# Substitutions in a minibinder against a flavodoxin domain-containing protein

The target, a flavodoxin domain-containing protein from an Anaerolineae bacterium: MVAKVLVAYATQYGSTEEVAESVAVSLRSEGLDAECLDMKIVKSLDGFNAVVFGSPIYVGQWLDDAHTFLTNFQADLEKLPVAVFGLGPVSNDEKEMENTLKQLDENLTKYPWFEPVAVQMFVGSYDPRNLKFDHQMMASVPGHRAYGKSVMDNRDWGSISDWAASLPVQLGLK

The starting design, a 69-residue minibinder: SEREEAKKEWLKEAREFLARKLQKYAEEHGDSSDEKGGPMSPEEMKKYLANMDRELKIEAENSSSIFQQ

Computed backbone of the complex, before any changes:
Amino acid sequence: MVAKVLVAYATQYGSTEEVAESVAVSLRSEGLDAECLDMKIVKSLDGFNAVVFGSPIYVGQWLDDAHTFLTNFQADLEKLPVAVFGLGPVSNDEKEMENTLKQLDENLTKYPWFEPVAVQMFVGSYDPRNLKFDHQMMASVPGHRAYGKSVMDNRDWGSISDWAASLPVQLGLK
Amino acid sequence: SEREEAKKEWLKEAREFLARKLQKYAEEHGDSSDEKGGPMSPEEMKKYLANMDRELKIEAENSSSIFQQ
Repeated sequence: MVAKVLVAYATQYGSTEEVAESVAVSLRSEGLDAECLDMKIVKSLDGFNAVVFGSPIYVGQWLDDAHTFLTNFQADLEKLPVAVFGLGPVSNDEKEMENTLKQLDENLTKYPWFEPVAVQMFVGSYDPRNLKFDHQMMASVPGHRAYGKSVMDNRDWGSISDWAASLPVQLGLK
Repeated sequence: SEREEAKKEWLKEAREFLARKLQKYAEEHGDSSDEKGGPMSPEEMKKYLANMDRELKIEAENSSSIFQQ
């Protein structure tokens, strides 16, 4: 009856989870049955009419859970419309956004069978006080991208909501 | 090339830096098995070093750095 959408996310620190939840809320406001799940706990794509796939890009790569999700569900994902979002830059700087979009595209080319109907990069957030032990150690290395970075949260919730609202048409659900 | 040597130099220094910091952390939390949030065993330390080495190699291969622009 109502089209059902899986909003599947990978996250390390919760920022991408929060964006995925906002996307799910926006899809529900458009009349869809959106379920928001961590990729690690997804067991089957049965019963879903579309997928929204989201991961941060860290050190040029999607998280391992995102690569695993694509590998595990390739057959199903080839039959479903999929929209993709990434979180990567911590600022709205054009050069930083362009570089992160390039990294997203590079990750997509690793899966030539994967043909998303929509691809979007969002600005993320960063809080060095919340880093897991190993990332906190790495953020202390001079020359590392995270070195010397302070707390940032430049996520644009309006843009996230607007993008999600555009998805039902792009996914062929309206 | 000079670019390849700079990558190798940075990677070598980063590995040594992290190994030293991890060792210092283990000494400060050393004999507790009640998990105070860090590696306590030689096997756990080896696992952390291996994982961080993999990520450092990826970081070294990226041509742009947030800190450089």

Two binder helices initially cover the target's Phe133 to Ser140 helix and the loop after it, while the binder's tail reaches target Arg145, Ala146 and Lys149. All structures and outcomes here are computed predictions, with no binding measured. Each step modifies the best design so far, and its substitutions are carried forward only where stated.

## Step 1: K21E+E59F

Problem: How should K21E+E59F rank against the starting design in predicted binding?

Solution: Far below it. Lys21, in the binder's first helix, hydrogen-bonds to target Ser140, and Glu59, in the second, forms a salt bridge with target Arg145. The substitutions reverse one charge and remove the other, possibly disrupting both interactions, but the variant has no reliable pose to inspect.

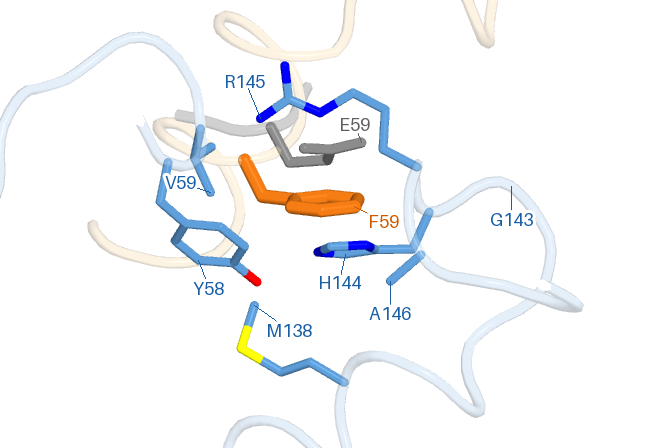
Overlay of E59F near target His144 and Arg145, with the old side chain gray, the new one orange and target residues blue. The close-ups each come from a single predicted structure, whose polar contacts are dashed; only those that persist from model to model count as bonds in the text.

## Step 2: L18E+I58T

Problem: How would L18E+I58T change the binder's engagement with the target?

Solution: Predicted engagement weakens greatly. Binder Leu18 rests against target Met137, Met138 and Val141, and binder Ile58 against target Val59. The new placement is uncertain, but a charge and a hydroxyl probably suit these greasy surfaces poorly.

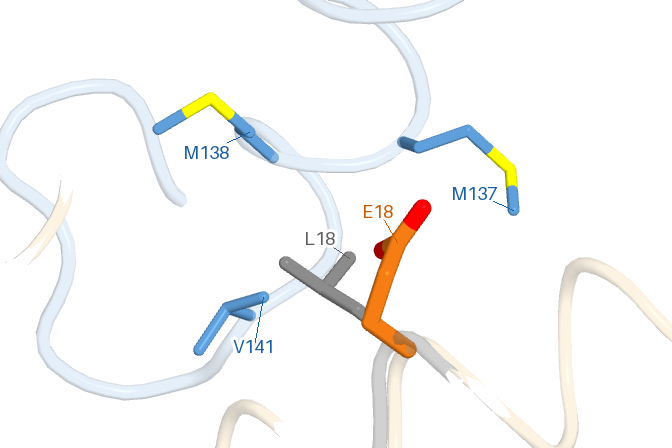
Overlay of L18E beside target Met137, Met138 and Val141.

## Step 3: I66W+F67Q

Problem: How does I66W+F67Q look for binding?

Solution: Poor; predicted binding deteriorates. In the binder's tail, Ile66 lies along target Arg145 and Lys149, and Phe67 meets target His144 and Ala146. No dependable pose emerges, so either the added bulk at 66 or the lost ring at 67 could be responsible.

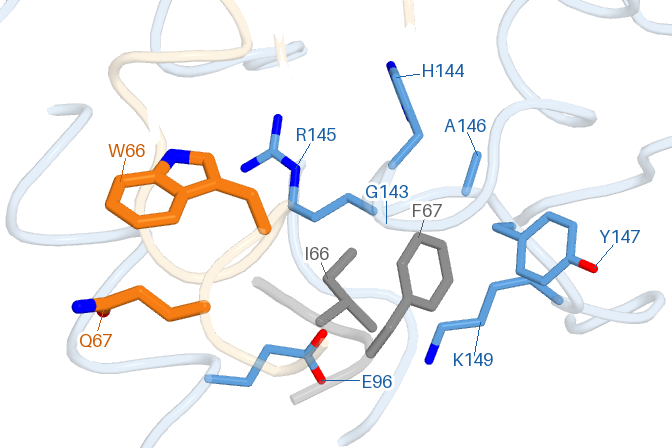
Overlay of I66W+F67Q near target His144, Arg145, Ala146 and Lys149.

## Step 4: L22Q+E59I

Problem: Does binding survive L22Q+E59I intact?

Solution: No, it is predicted to weaken sharply, and the complex cannot be modelled with confidence. Glutamine puts a polar amide where binder Leu22 covers target Phe133 and Met137. Isoleucine cannot reproduce binder Glu59's polar bonds to target Arg145. Both are plausible costs.

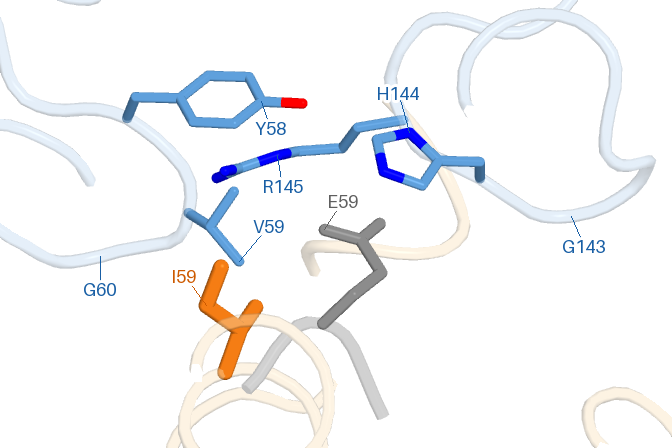
Overlay of E59I near target His144 and Arg145.

## Step 5: E59D+I66E

Problem: Describe how the E59D+I66E variant binds compared with the best design so far.

Solution: It is expected to bind much more weakly. Binder Glu59 and Ile66 both touch target Arg145, and the variant lacks a trustworthy pose. Aspartate keeps the charge but may fall short, while glutamate sacrifices hydrophobic contact. Adding an acid near target Arg145 and Lys149 is apparently not enough.

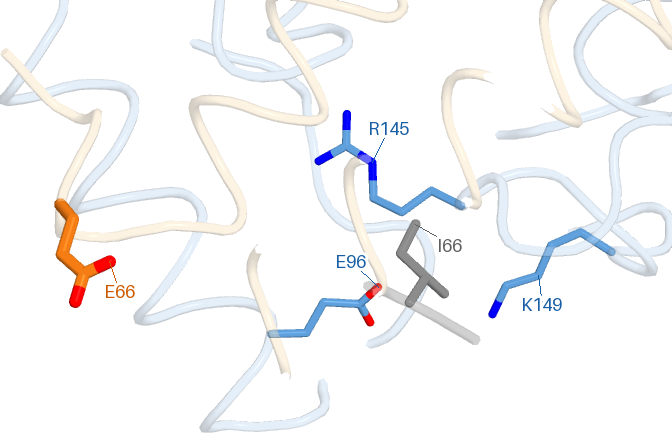
Overlay of I66E near target Glu96, Arg145 and Lys149.

## Step 6: W10T+E55L

Problem: Where should W10T+E55L rank against the best design so far?

Solution: Far lower in predicted binding. Binder Trp10 covers target Val141, Gly143 and His144 and hydrogen-bonds to the target's Pro142 backbone, while binder Glu55 bonds to target His135. Threonine is much smaller than tryptophan, and leucine's side chain cannot hydrogen-bond. Either could matter, though the resulting arrangement is unclear.

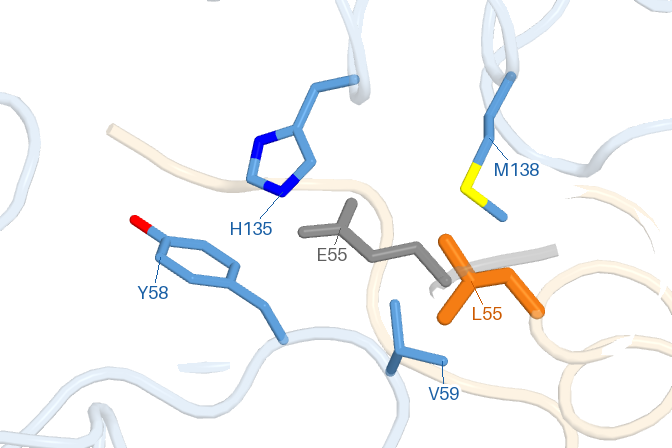
E55L with target Tyr58, Val59, His135 and Met138.

## Step 7: W10Y+S63D

Problem: What would W10Y+S63D do to engagement with the target?

Solution: It strengthens predicted engagement. Binder Tyr10 touches only target Gly143, less than tryptophan did. In the tail, Ser63 had no steady contact, whereas Asp63 hydrogen-bonds through its backbone to target Asn99 and Arg145. Binder Glu59 trades its bonds to target Arg145 for one to His144, so that salt bridge is dispensable here.

A better seated tail may explain the gain, but neither substitution is tested alone. Both are carried forward.

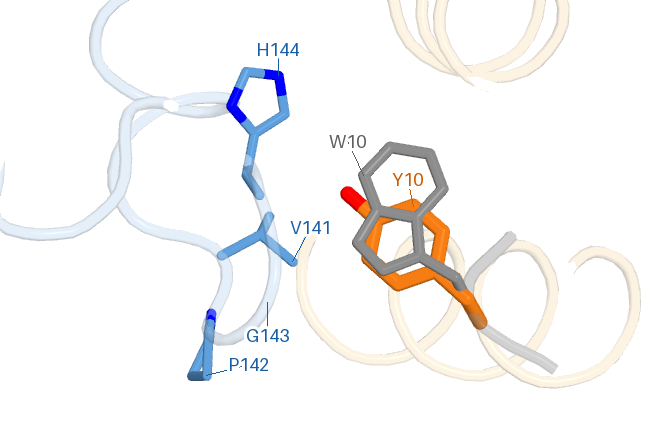
Overlay of W10Y beside the target loop from Val141 to His144.

## Step 8: I58L+S64V

Problem: What is the outlook for binding with I58L+S64V?

Solution: Unremarkable, with predicted binding about the same. Binder Leu58 meets target Val59 just as isoleucine did. Binder Ser64 hydrogen-bonded to target Gln103 and Arg145, while Val64 only grazes them and Asn99. A new contact between binder Gln68 and target Pro89 may compensate. Neither substitution is kept.

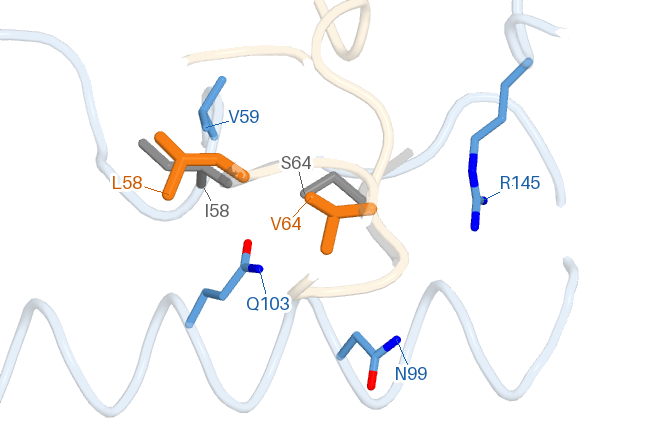
I58L+S64V with target Val59, Asn99, Gln103 and Arg145.

## Step 9: F67P+Q68P

Problem: Is binding preserved with F67P+Q68P?

Solution: No, the prediction is much weaker, with no credible pose. In the best design so far, binder Phe67 occupies a pocket lined by target Tyr126, Leu131, His135, Met138, Ala139, His144 and Ala146. Binder Gln68 bonds to the backbone of target Leu87. Proline at 67 probably underfills the pocket, and consecutive prolines also restrict the tail's shape.

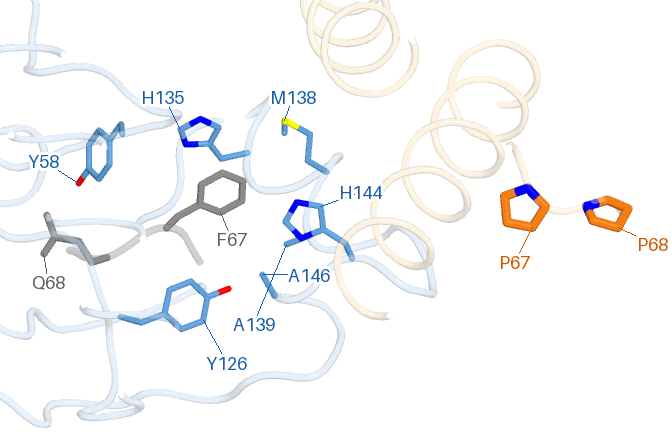
Overlay of F67P+Q68P near target Tyr58, Tyr126, Met138 and His144.

## Step 10: K21Q+D63H

Problem: Describe the binding of K21Q+D63H relative to the best design so far.

Solution: It is modelled as far weaker, and its position on the target is unresolved. Binder Lys21 hydrogen-bonded to target Ser140, and binder Asp63 used its backbone to reach target Asn99 and Arg145. Glutamine and histidine could in principle make such bonds, so the contacts do not explain the loss.

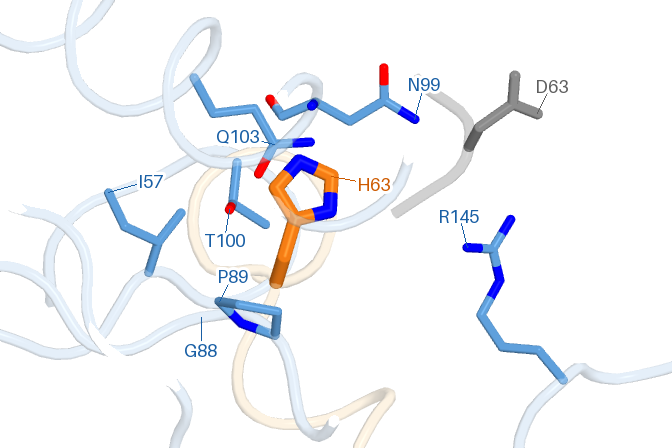
Overlay of D63H near target Asn99, Gln103 and Arg145.

## Step 11: F67Q+Q68I

Problem: How should F67Q+Q68I rank against the best design so far?

Solution: Far below it in predicted binding. Glutamine offers the largely hydrophobic pocket a polar group in place of binder Phe67's ring, and isoleucine cannot make binder Gln68's bond to target Leu87. The lost ring is a likely cause, though no firm pose confirms it.

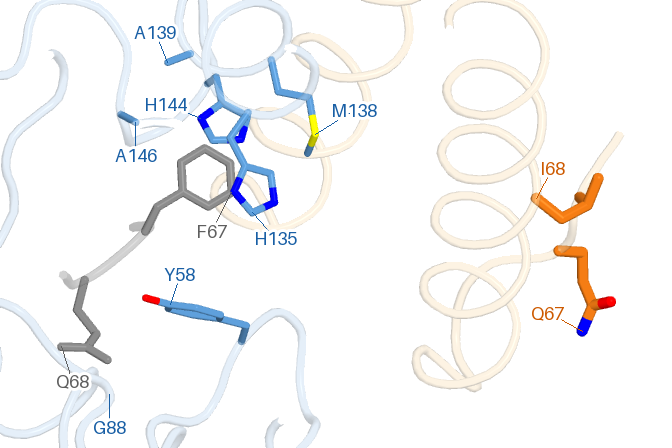
Overlay of F67Q+Q68I near target Gly88, Met138, His144 and Ala146.

## Step 12: E55Q+F67Q

Problem: How would E55Q+F67Q alter engagement with the target?

Solution: Predicted engagement drops steeply, leaving no convincing pose. Binder Glu55 bonds to target His135 but lies near the like-charged target Asp134, so glutamine might relieve some repulsion. Any such benefit is outweighed. F67Q has now fared poorly with three different partners, which points to the missing ring.

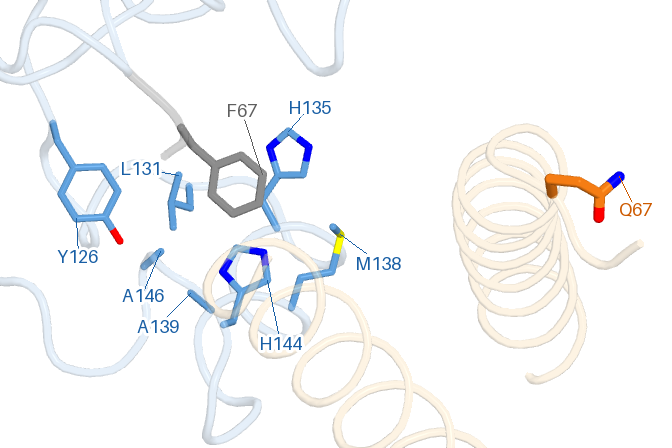
Overlay of F67Q among target Tyr126, Leu131, Met138 and Ala146.

## Step 13: F17Y+Q69F

Problem: How does F17Y+Q69F look for binding?

Solution: Very poor; predicted binding falls a long way. Binder Phe17 lies over target Ser140, Val141 and Pro142, while the terminal Gln69 hydrogen-bonds to the backbones of target Ser125 and Asp127. The added hydroxyl may fit badly, or a ring may not suit the terminus. The pose is too uncertain to tell.

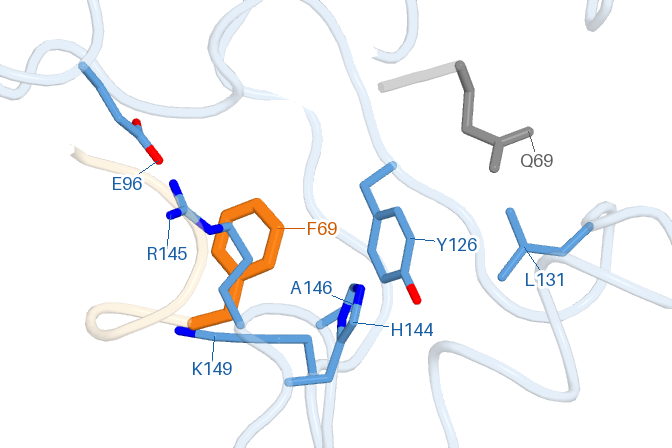
Overlay of Q69F near target Tyr126, Arg145 and Lys149.

## Step 14: I58L+Q68P

Problem: Does binding survive I58L+Q68P intact?

Solution: Yes, and it is predicted to improve greatly. Binder Leu58 keeps the contact with target Val59. Pro68 leaves glutamine's partners, target Leu87, Gly88 and Gly124, to nestle against target Gln12, Tyr58 and Leu63. Binder Glu55 and Glu59 also gain contact with target Tyr58, although binder Gln69 loses its contact with target Tyr13 and a backbone bond to Ser125.

Since I58L brought no evident gain in step 8, proline is the likelier contributor, perhaps by stiffening the tail while Phe67 stays in its pocket. It is not tested alone, however. Both substitutions are carried forward.

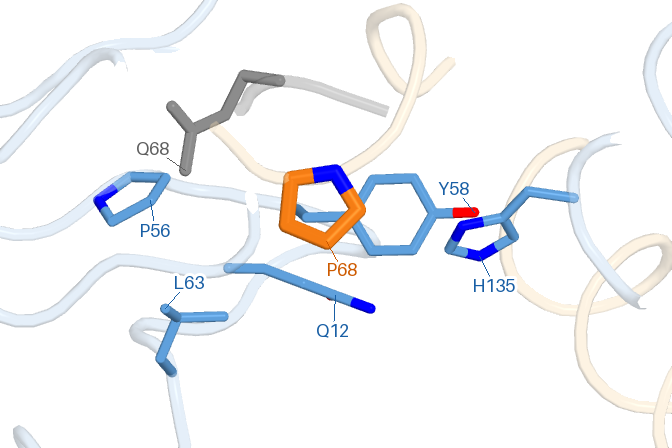
Overlay of Q68P with target Gln12, Tyr58 and Leu63.

## Step 15: K21E+E59A

Problem: Describe how K21E+E59A binds compared with the best design so far.

Solution: It is predicted to bind far more weakly. Binder Glu21 still touches target Met137 but lacks lysine's bond to Ser140. Binder Ala59 merely brushes target His144, where glutamate bonded to both His144 and Tyr58. Binder Glu55 and Asn62 also lose hydrogen bonds, suggesting a wider loosening that new contacts elsewhere do not offset.

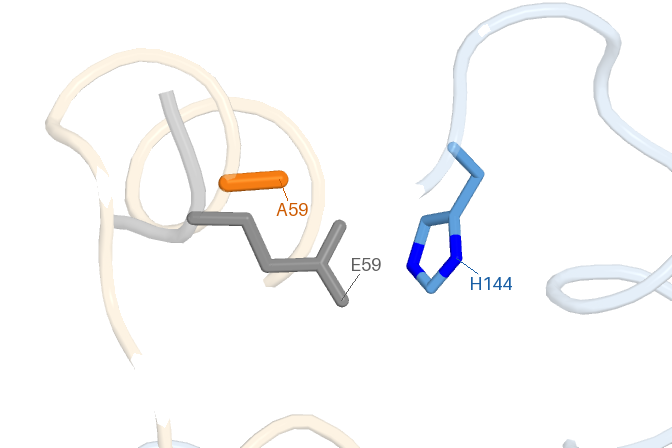
Overlay of E59A beside target His144.

## Step 16: E55V+F67L

Problem: Where should E55V+F67L rank against the best design so far?

Solution: Far lower in predicted binding. Binder Val55 retains contact with target Met138 but loses glutamate's bonds to Tyr58 and His135. Binder Leu67 reaches target Val90, Tyr126 and Ala146, missing most of the pocket that phenylalanine filled. Hydrophobic character alone seems insufficient, though the two effects cannot be separated.

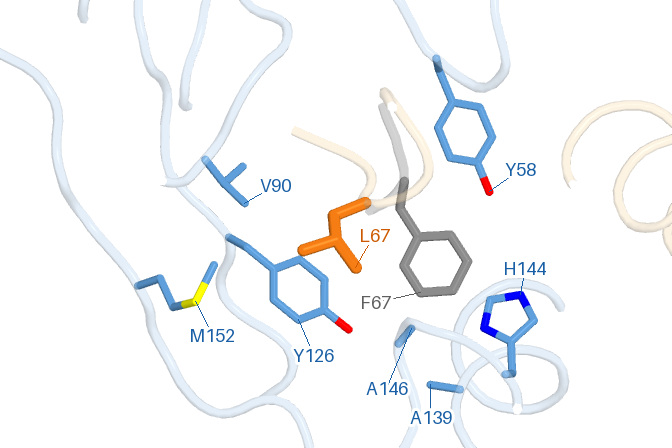
F67L with target Val90, Tyr126, His144 and Ala146.

## Step 17: L18M+L58F

Problem: How would L18M+L58F change engagement with the target?

Solution: It greatly weakens predicted engagement. Binder Met18 adds target Met138 to leucine's contacts, and binder Phe58 extends beyond target Val59 to Gly60 and Gln103. Yet binder Glu59 no longer packs against target Tyr58 or His144. The new side chains may displace the helices, so touching more residues need not mean a better fit.

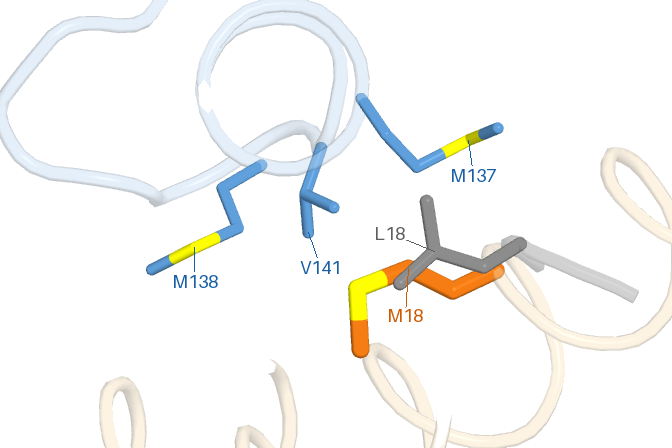
L18M against target Met137, Met138 and Val141.

## Step 18: K21R+P68A

Problem: What is the outlook for binding with K21R+P68A?

Solution: Poor; predicted binding deteriorates sharply. Binder Arg21 keeps the positive charge but loses the bond to target Ser140. Binder Ala68 touches target Gly88 and bonds through its backbone to Tyr58, giving up proline's packing against target Gln12, Tyr58 and Leu63. Binder Glu59 also loses target Tyr58, perhaps because a more flexible tail unsettles that region.

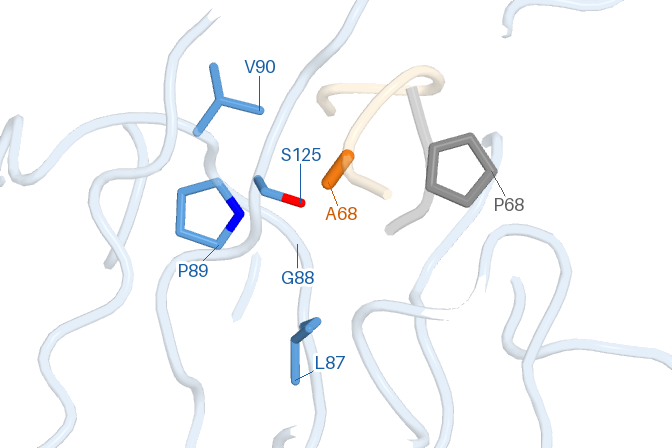
Overlay of P68A near target Leu87, Gly88 and Pro89.

## The final design

The best design overall comes from step 14 and carries W10Y+I58L+S63D+Q68P. It ranks far above the start in predicted binding, with a confidently modelled interface.

Its sequence: SEREEAKKEYLKEAREFLARKLQKYAEEHGDSSDEKGGPMSPEEMKKYLANMDRELKLEAENDSSIFPQ

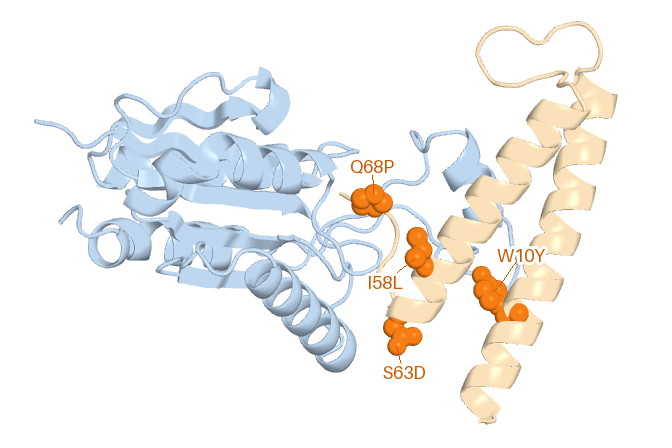
The final complex, with the target pale blue, the binder pale orange and side chains that differ from the start as orange spheres.

## What this target wants from a binder

The predictions favor hydrophobic cover for target Phe133, Met137, Met138 and Val141, supplied by binder Phe17, Leu18, Leu22, Tyr25, Tyr48, Met52 and Leu56. Around it they favor hydrogen-bonding side chains: binder Lys21 to target Ser140, binder Glu55 to target Tyr58 and His135, and binder Glu59 to target Tyr58 and His144. The preferred design also has Tyr10 by target Gly143 and an aliphatic residue at 58 against target Val59.

In the tail, the predictions favor Asp63, hydrophobic Ile66, aromatic Phe67 in the pocket between target Tyr126 and His144, and Pro68 against target Tyr58. Binder Gln69 ends the chain with backbone bonds to target Thr11, Gly14, Ser15 and Thr16.

Because the substitutions come in pairs, each preference is an inference. The predictions argue against polar groups on the hydrophobic face, extra bulk at 58, replacing Lys21, Glu55 or Glu59 even with similar residues, and, most consistently, removing the ring at 67.